# A two-helix grip on the loops of OxdD

A proline stands near the end of a long, open loop in oxalate decarboxylase OxdD from Pseudomonadota, offering its nonpolar ring to a binder. The loop leading up to it presents an aspartate, several hydrophobic side chains and a run of backbone groups available for hydrogen bonds.

Target sequence: MACKIGAGDSVQLALPGRISHQIAGTGTGAENVCVRLVEIAPETENSERRNPHYHPDVEECIYVLEGEGCTHADTGDYQMSAGDTLIMPPNEKHMTRNTGNHTLKLLCFFPTGRVTILGE

Starting design, a minibinder of 65 residues: SLSPKVSASGKQLVKIVRKYIEKAKKDGENRERYLRQMFIAIDFHFENYSDGKEEIEAILDDFFN

Folding the sequences together gives this model.
């Protein structure tokens, strides 16, 4: 049966240096996919880069809804702007930072309802 | 309030938990939903990180007891 997830039904997750809402996933209406909205504030003069992280065994699709950023990954640096998509393979360490002056908004997709973060 | 030794992730979790508790207090019709969302956030955090446990336990004890 189809299930609508309203804006108020998402679950805010505690992640370092970013605001993350799980829109769909285990416990929020989906068993086989996870969808997260991630917001990263502009950097300040004293900002430090977060430690890279990875997701075991699953791809991640990172779509930029709004803003500008750079994903620093094992395979290189990937500049990102609104409308771009980055496909992160399983186990590749990466960290996305905001390189613009406005909030960077990412829509992140995983082909599993339950997503693990390692390395962070 | 937050300990200086709690990581950024644990500090965020405390804020998130307090937010859901406030929503549950203000909106009794949706209380069960807010508490469910709160526990999903707590479970996610301790599956992936280890910090902030004592502070979260204290907050929950204060609210439920």
């Amino acid at each position: 049966m189809a299930c609508k997830i309203g804006a108020g039904d998402s679950v805010q997750l505690a992640l370092p240096g970013r605001i993350s809402h799980q829109i769909a996933g285990t416990g929020t209406g989906a068993e086989n996919v996870c969808v997260r909205l991630v917001e990263i504030a502009p950097e300040t003069e004293n900002s430090e880069r977060r430690n890279p992280h990875y997701h075991p065994d699953v791809e991640e699709c990172i779509y930029v809804l709004e803003g500008e950023g750079c994903t620093h990954a094992d395979t290189g640096d990937y500049q990102m702007s609104a409308g771009d998509t980055l496909i992160m393979p399983p186990n590749e360490k990466h960290m996305t930072r905001n390189t613009g002056n406005h909030t960077l908004k990412l829509l992140c997709f995983f082909p599993t309802g339950r997503v693990t973060i390692l390395g962070e | 309030s937050l300990s200086p030794k709690v990581s950024a992730s644990g500090k965020q979790l405390v804020k998130i938990v307090r937010k859901y508790i406030e929503k549950a207090k203000k909106d009794g019709e949706n209380r069960e939903r807010y508490l469910r969302q709160m526990f999903i956030a707590i479970d996610f955090h301790f599956e992936n990180y280890s910090d902030g446990k004592e502070e979260i336990e204290a907050i929950l004890d204060d609210f439920f007891n």

All structures and outcomes here came from computation, and none from experiment.

The proline was the target's Pro16. Binder helix 1 lay along the target's Gln12 to Pro16, while helix 2 ran from the target's Gly8 and Asp9 across to Arg114 and Ile117. In each round, a script made substitutions in the template, meaning the best design so far. Substitutions always refer to the binder.

## Along the main target loop

Round 1 made Y20S and Q37E, and the variant was predicted to be a far worse binder than the template. No reliable pose emerged. Binder Tyr20 had hydrogen-bonded to the backbone of target Gln12, and binder Gln37 to the backbone of target Gly8, Asp9 and Ser10. Serine probably lacked the reach, while glutamate cannot donate hydrogen bonds and would bring a negative charge close to Asp9.

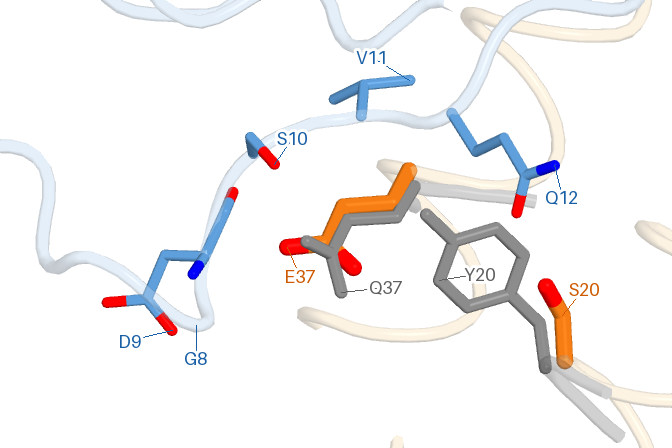
Q37E and Y20S beside target Gly8 to Gln12, with old side chains gray, new ones orange and target residues blue. These views use one predicted model apiece and draw its polar contacts as dashes; only those that persist from model to model count as bonds in the text.

In round 2, I16L with Y49H was expected to lower affinity. Binder Leu16 covered target Gln12, Leu13 and Ala14 as isoleucine had. His49, however, only grazed target Glu120, whereas tyrosine had hydrogen-bonded to it and rested on Leu15 and Pro16. Backbone hydrogen bonds to target Leu15 and Ile117 also disappeared, so the cost may have come from that end of the interface.

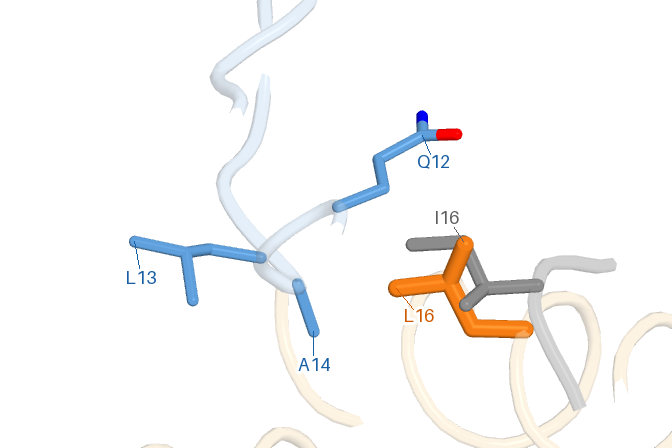
I16L beside target Gln12, Leu13 and Ala14.

Round 3 combined K5H, Q12K, F44L and N48Q for a predicted gain in affinity, and this became the template. Binder Lys12 kept glutamine's contacts with target Ala14 and Leu15 and added a hydrogen bond to the backbone of Arg18. Gln48 preserved the bond to the target's Ile117 backbone, His5 brushed Glu120, and Leu44 kept only Leu13 among phenylalanine's partners. Lysine's long reach toward backbone carbonyls plausibly helped, though no substitution was isolated.

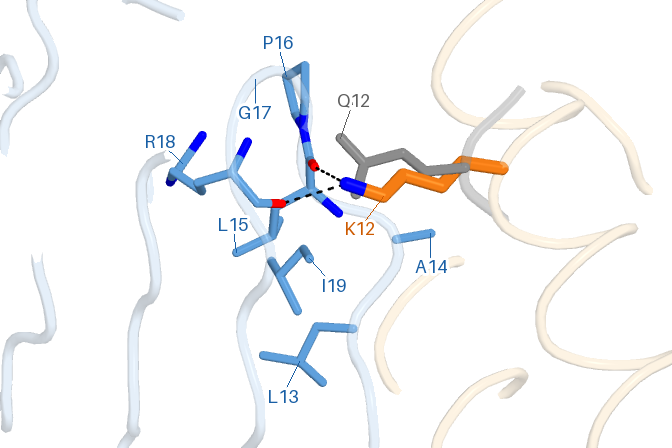
Q12K beside the target loop from Leu13 to Ile19.

## The hydrophobic middle and its polar flanks

With I40V and E47L in round 4, predicted binding was much looser, and the complex could not be modelled with confidence. Binder Ile40 had rested on target Val11, and Glu47 had formed a salt bridge with target Arg114. Valine shortened the first side chain and leucine removed the charge of the second, so either could have contributed.

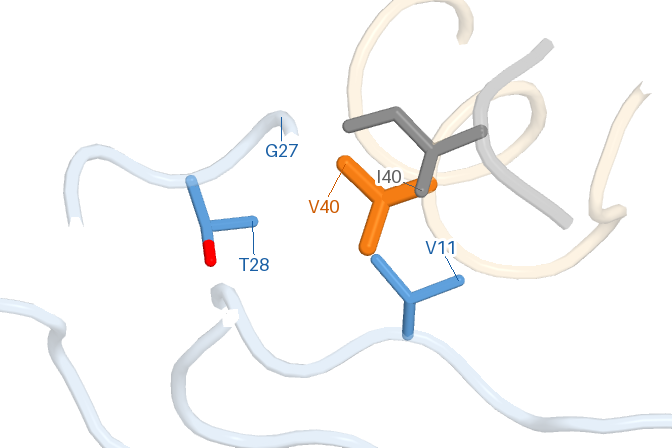
I40V, laid onto the template's pose, near target Val11, Gly27 and Thr28.

The round 5 variant, L13A with I40A, was a worse binder than the template in the prediction. Binder Ala13 kept little of leucine's contact with target Ala14. Ala40 still met target Val11, but binder Gln37 lost its packing there. Although binder His45 gained contact with Ala14, the two small side chains probably buried too little nonpolar surface.

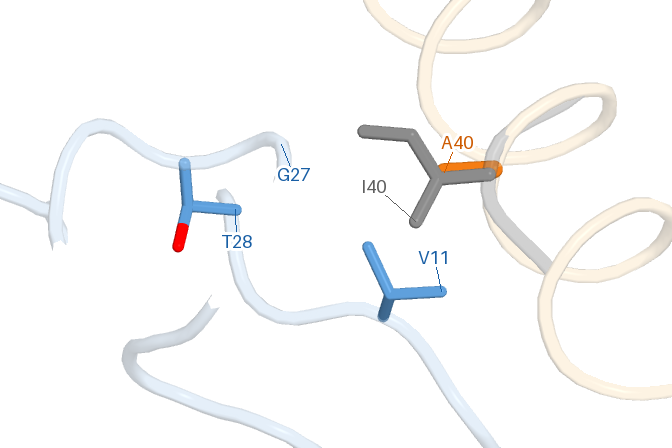
I40A near target Val11, Gly27 and Thr28.

Round 6 introduced K12Y, R33L, Q37K and A41G, which in silico lowered affinity sharply. Binder Tyr12 lay against target Ala14 and Pro16 but gave up lysine's backbone hydrogen bonds. Leu33 lost the salt bridge to target Asp9, and Lys37 bonded to the backbone of Gly8 and Ser10 but no longer Asp9. Gly41 remained marginal to the interface and may have weakened its helix. Added packing apparently could not repay the polar losses.

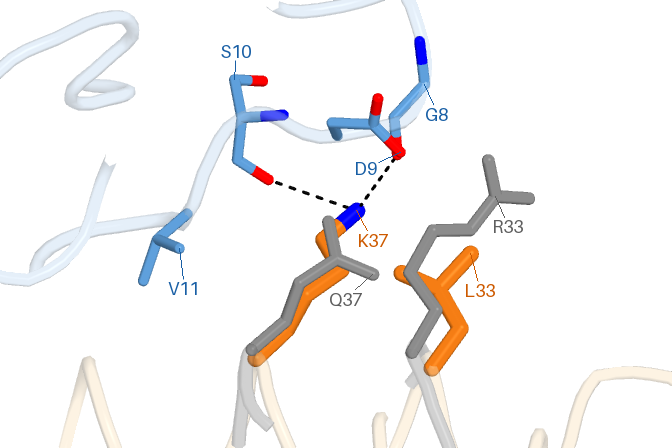
Q37K and R33L beside target Gly8, Asp9, Ser10 and Val11.

In round 7, I16G and Q48E brought a large predicted loss of affinity and left no trustworthy pose. Binder Ile16 had covered target Gln12 and Ala14; glycine offers no side chain and favors helices poorly. Binder Gln48 had hydrogen-bonded to the backbone of target Ile117, a role glutamate could not fill if it required a donor.

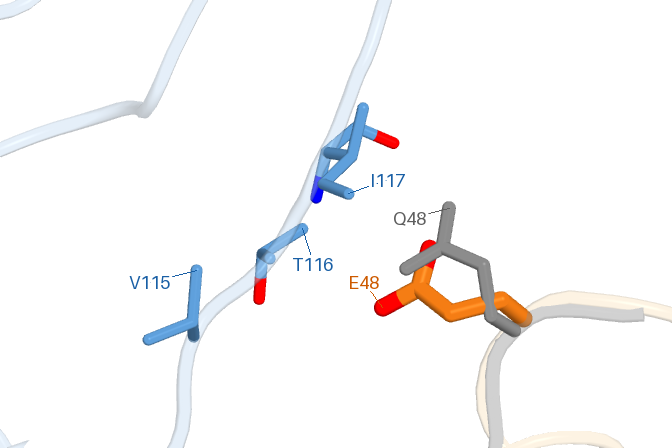
Q48E, laid onto the template's pose, near target Val115, Thr116 and Ile117.

## The charged ends: target Asp9 and Arg114

Round 8 paired R33H with Q37E, and the binder was modelled as far looser than the template, with its placement uncertain. Binder Arg33 had supplied a positive partner for target Asp9, while Gln37 had bonded to the surrounding backbone. A mostly neutral histidine and a new carboxylate would suit this acidic spot poorly. Both variants carrying Q37E fared badly, although each had another substitution.

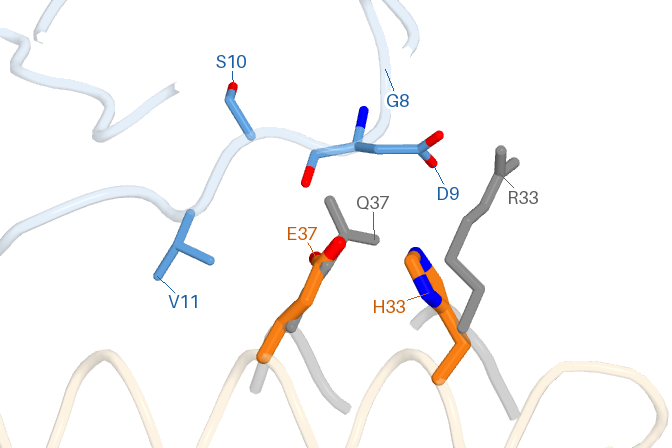
Q37E and R33H beside target Gly8 to Val11.

In round 9, the G10L and D43E variant was predicted to be a better binder and became the template. Binder Glu43 reached target Arg114 and formed a salt bridge, where the shorter aspartate had made no lasting contact. Leu10, like glycine before it, stayed off the target, but it may have steadied helix 1. Consistent with that, binder His5, Ala8 and Ser9 all settled against target Pro16.

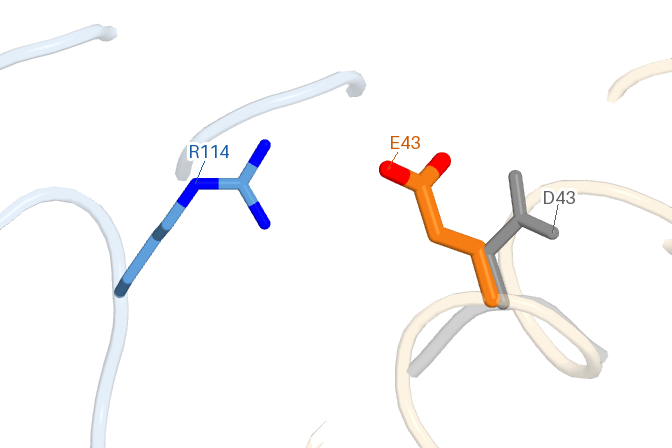
D43E beside target Arg114.

S9A and E47D, in round 10, were expected to reduce affinity greatly. No dependable pose was obtained. Binder Ser9 had hydrogen-bonded to the backbone of target Ala14 and touched Pro16, and Glu47 had paired with target Arg114. Alanine removed a hydroxyl and aspartate shortened the reach, but these modest changes did not readily explain so large an effect.

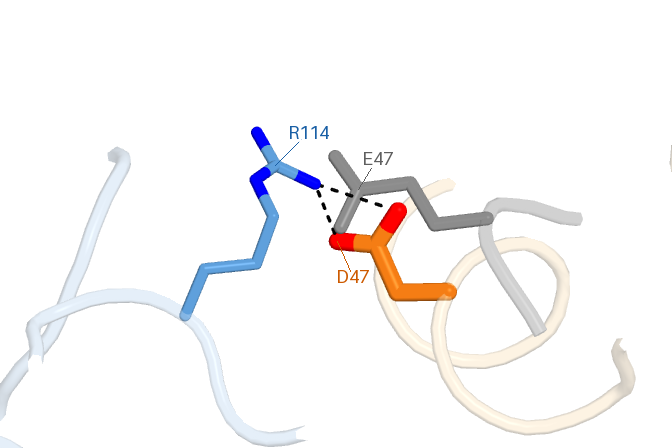
E47D beside target Arg114.

## Around target Pro16 and back along the loop

Round 11 joined S9A to K12R, with a predicted loss of affinity. Binder Ala9 made only faint contact with target Ala14. Arg12 bonded to the backbone of Ala14 instead of Leu15 and Arg18, and lay across Ala14 to Pro16. Binder His5 and Ala8 left the proline, and Glu43 lost its salt bridge. The bulkier arginine may have shifted the fit despite preserving the charge.

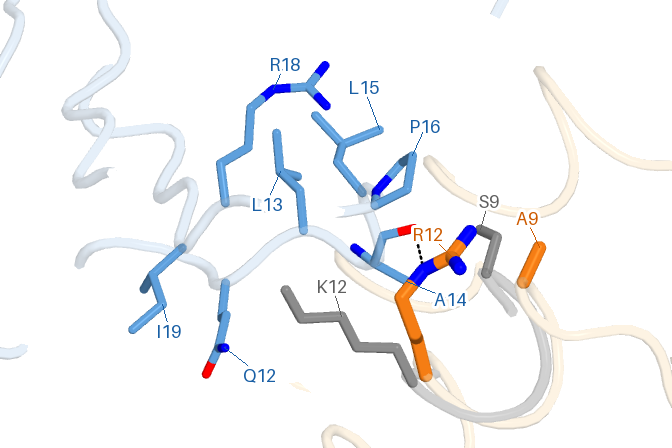
K12R and S9A beside the target loop from Gln12 to Ile19.

With H5E and S9A in round 12, the computed binding was much weaker, and no convincing pose remained. Binder His5 had rested against target Pro16 and Glu120, next to the contacts made by Ser9. Glutamate would replace a ring with a negative charge near Glu120, making repulsion a plausible contributor.

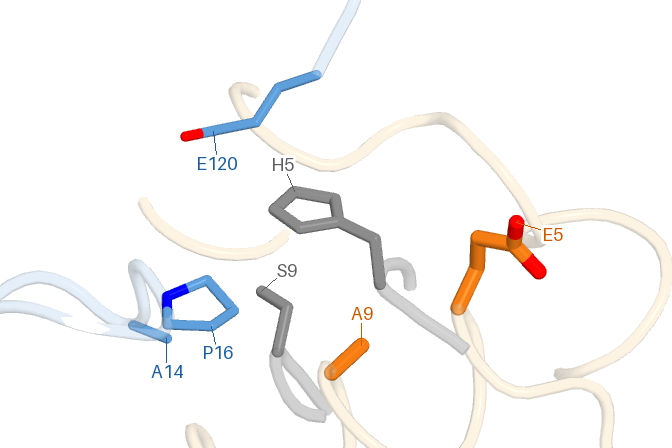
H5E and S9A, laid onto the template's pose, near target Ala14, Pro16 and Glu120.

The R33H and A41L variant of round 13 was predicted to bind worse than the template. Binder His33 touched target Asp9 and bonded to the Gly8 backbone, but arginine's salt bridge was gone. Leu41 reached target Leu13, which alanine had not, while binder Leu44 lost that same contact. The larger residue therefore seemed to exchange packing rather than add it.

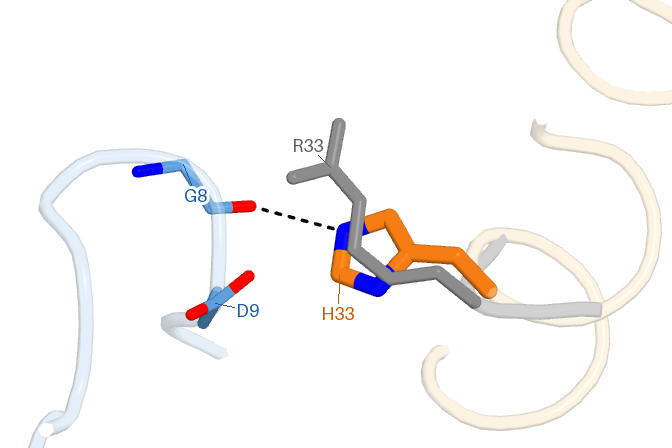
R33H beside target Gly8 and Asp9.

In round 14, K12T with Q48N lowered the computed affinity. Binder Thr12 still touched target Ala14 but lost the backbone bonds to Leu15 and Arg18, presumably for lack of length. Asn48 kept glutamine's bond to target Ile117. Binder His5 found target Asn51, while Ala8 and Ser9 came away from Pro16. The contacts pointed mainly to position 12.

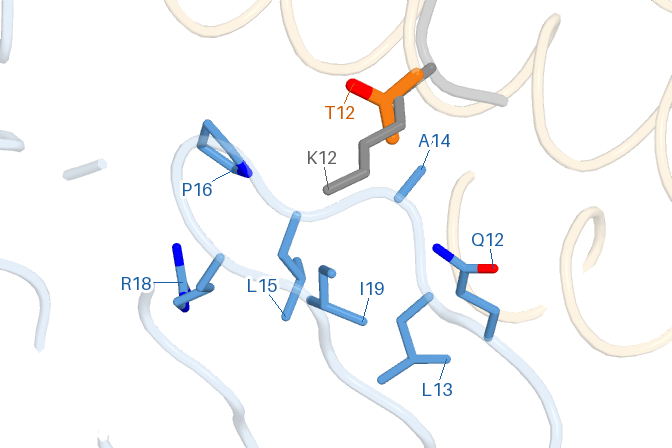
K12T beside the target loop from Gln12 to Ile19.

Round 15 combined S9A and H45Y for a predicted affinity gain, and the variant became the template. Binder Ala9 gave up the hydrogen bond to target Ala14 but stayed against Pro16. Tyr45, like histidine, only skimmed Ala14. These contacts did not account for the gain, though alanine's preference for helices may have helped. Serine's hydroxyl was evidently dispensable here, so the earlier losses involving S9A probably depended on the accompanying substitutions.

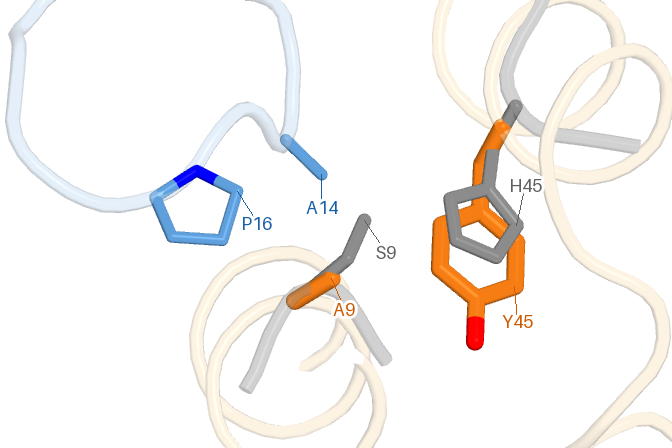
S9A and H45Y near target Ala14 and Pro16.

With A9G and I16F in round 16, predicted binding became far looser and the pose was unresolved. Binder Ala9 had touched target Pro16, and Ile16 had fitted against Gln12, Leu13 and Ala14. Glycine removed a methyl group and may have loosened the helix, while phenylalanine may have been too bulky for this shallow surface.

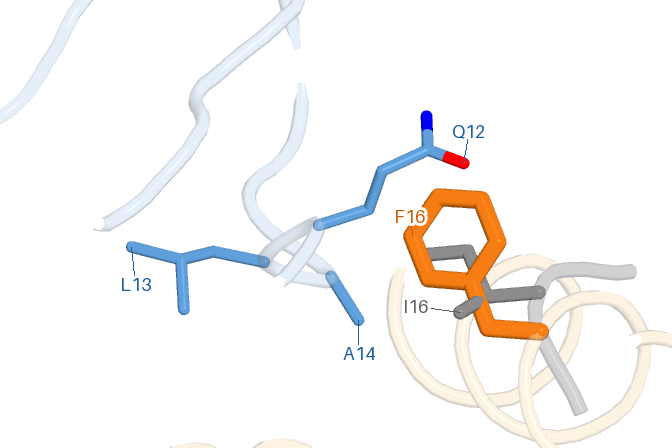
I16F beside target Gln12, Leu13 and Ala14.

Round 17 made A9L and L13M, giving a worse predicted binder than the template. Binder Leu9 spread from target Pro16 onto Ala14 and Leu15, and Met13 retained leucine's contact with Ala14. However, binder Ala8 lost Pro16 and His5 lost Glu120. A larger residue at position 9 may have held the start of the helix away from the target.

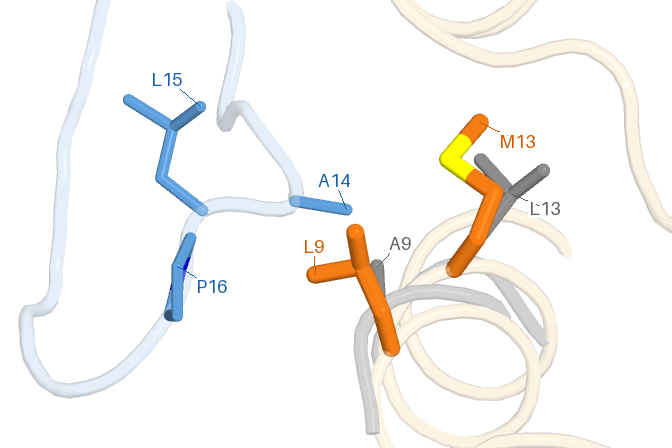
A9L and L13M beside target Ala14, Leu15 and Pro16.

## Helix 2 between target Leu13 and Arg114

In round 18, L13P, L44F, Y45A and E47D were expected to lower affinity steeply. Binder Phe44 extended leucine's packing from target Leu13 to Ala14 and Leu15, Asp47 kept the Arg114 salt bridge, and Ala45 lost tyrosine's faint contact. Pro13 still touched target Ala14, but proline disrupts a helix's backbone hydrogen bonding. Distortion of helix 1 would fit the departure of binder His5 and Ala8 from target Pro16.

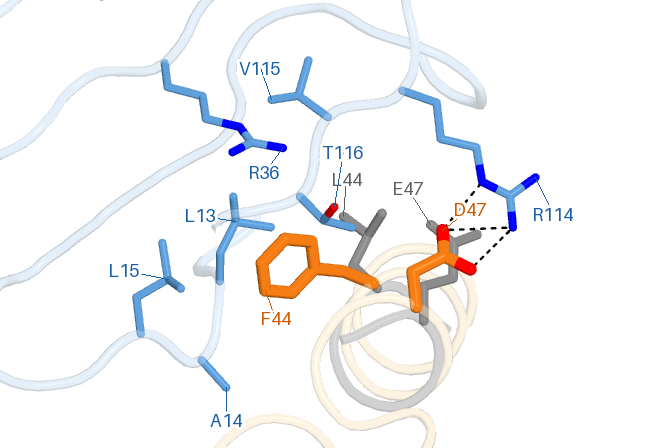
L44F and E47D near target Leu13 to Leu15, Arg36 and Arg114 to Thr116.

Round 19 paired E29S with E47D, and predicted affinity was about level with the template, which was retained. Binder position 29, in a loop, made no lasting target contact with either side chain. Asp47 formed the salt bridge to target Arg114 just as glutamate had, suggesting that either length could serve in this setting.

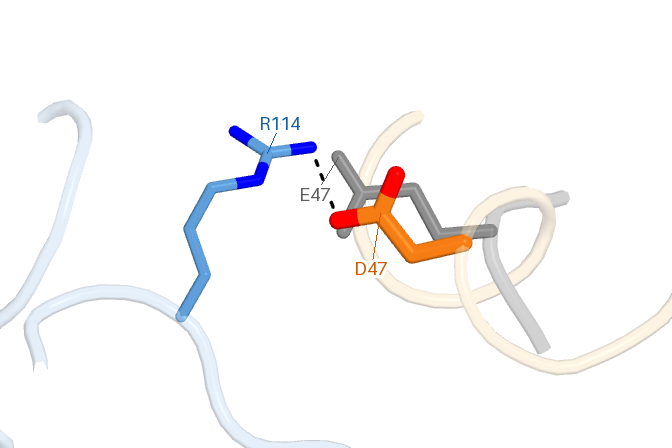
E47D beside target Arg114.

## What the target asks of a binder

The best design came from round 15 and carried K5H, S9A, G10L, Q12K, D43E, F44L, H45Y and N48Q. It was predicted to bind far better than the starting design, with a confidently modelled interface.

Final sequence: SLSPHVSAALKKLVKIVRKYIEKAKKDGENRERYLRQMFIAIELYFEQYSDGKEEIEAILDDFFN

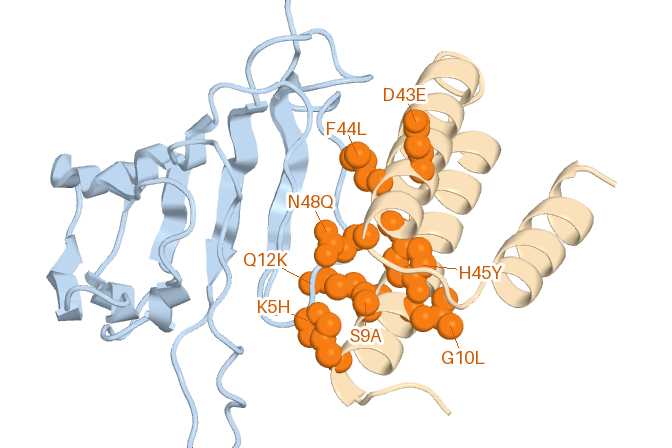
The whole final complex, with the target pale blue, the binder pale orange and side chains that differ from the start as orange spheres.

On helix 1, the predictions favored His5 and small residues, Ala8 and Ala9, around target Pro16. Binder Lys12 supplied a long, slender donor for the backbone of target Leu15 and Arg18. Binder Leu13 and Ile16 provided medium-sized aliphatic cover near target Ala14, while Lys19 and Tyr20 hydrogen-bonded to target Gln12.

On helix 2, they favored Arg33 opposite target Asp9, and the neutral amide of Gln37 for the backbone of target Gly8 to Ser10. Binder Ile40 and Leu44 covered target Val11 and Leu13, an acid at position 47 paired with target Arg114, and Gln48 bonded to the Ile117 backbone. Binder Glu43 arrived with a predicted gain, but its salt bridge was not among the final contacts.

Because substitutions came in groups, the cautions are inferences. The predictions disfavored acids at binder positions 5, 37 and 48, loss of charge at 33 or 47, and replacement of Lys12. They also disfavored smaller residues at 13 and 40, bulky ones at 9 and 16, and new glycines or prolines within the helices.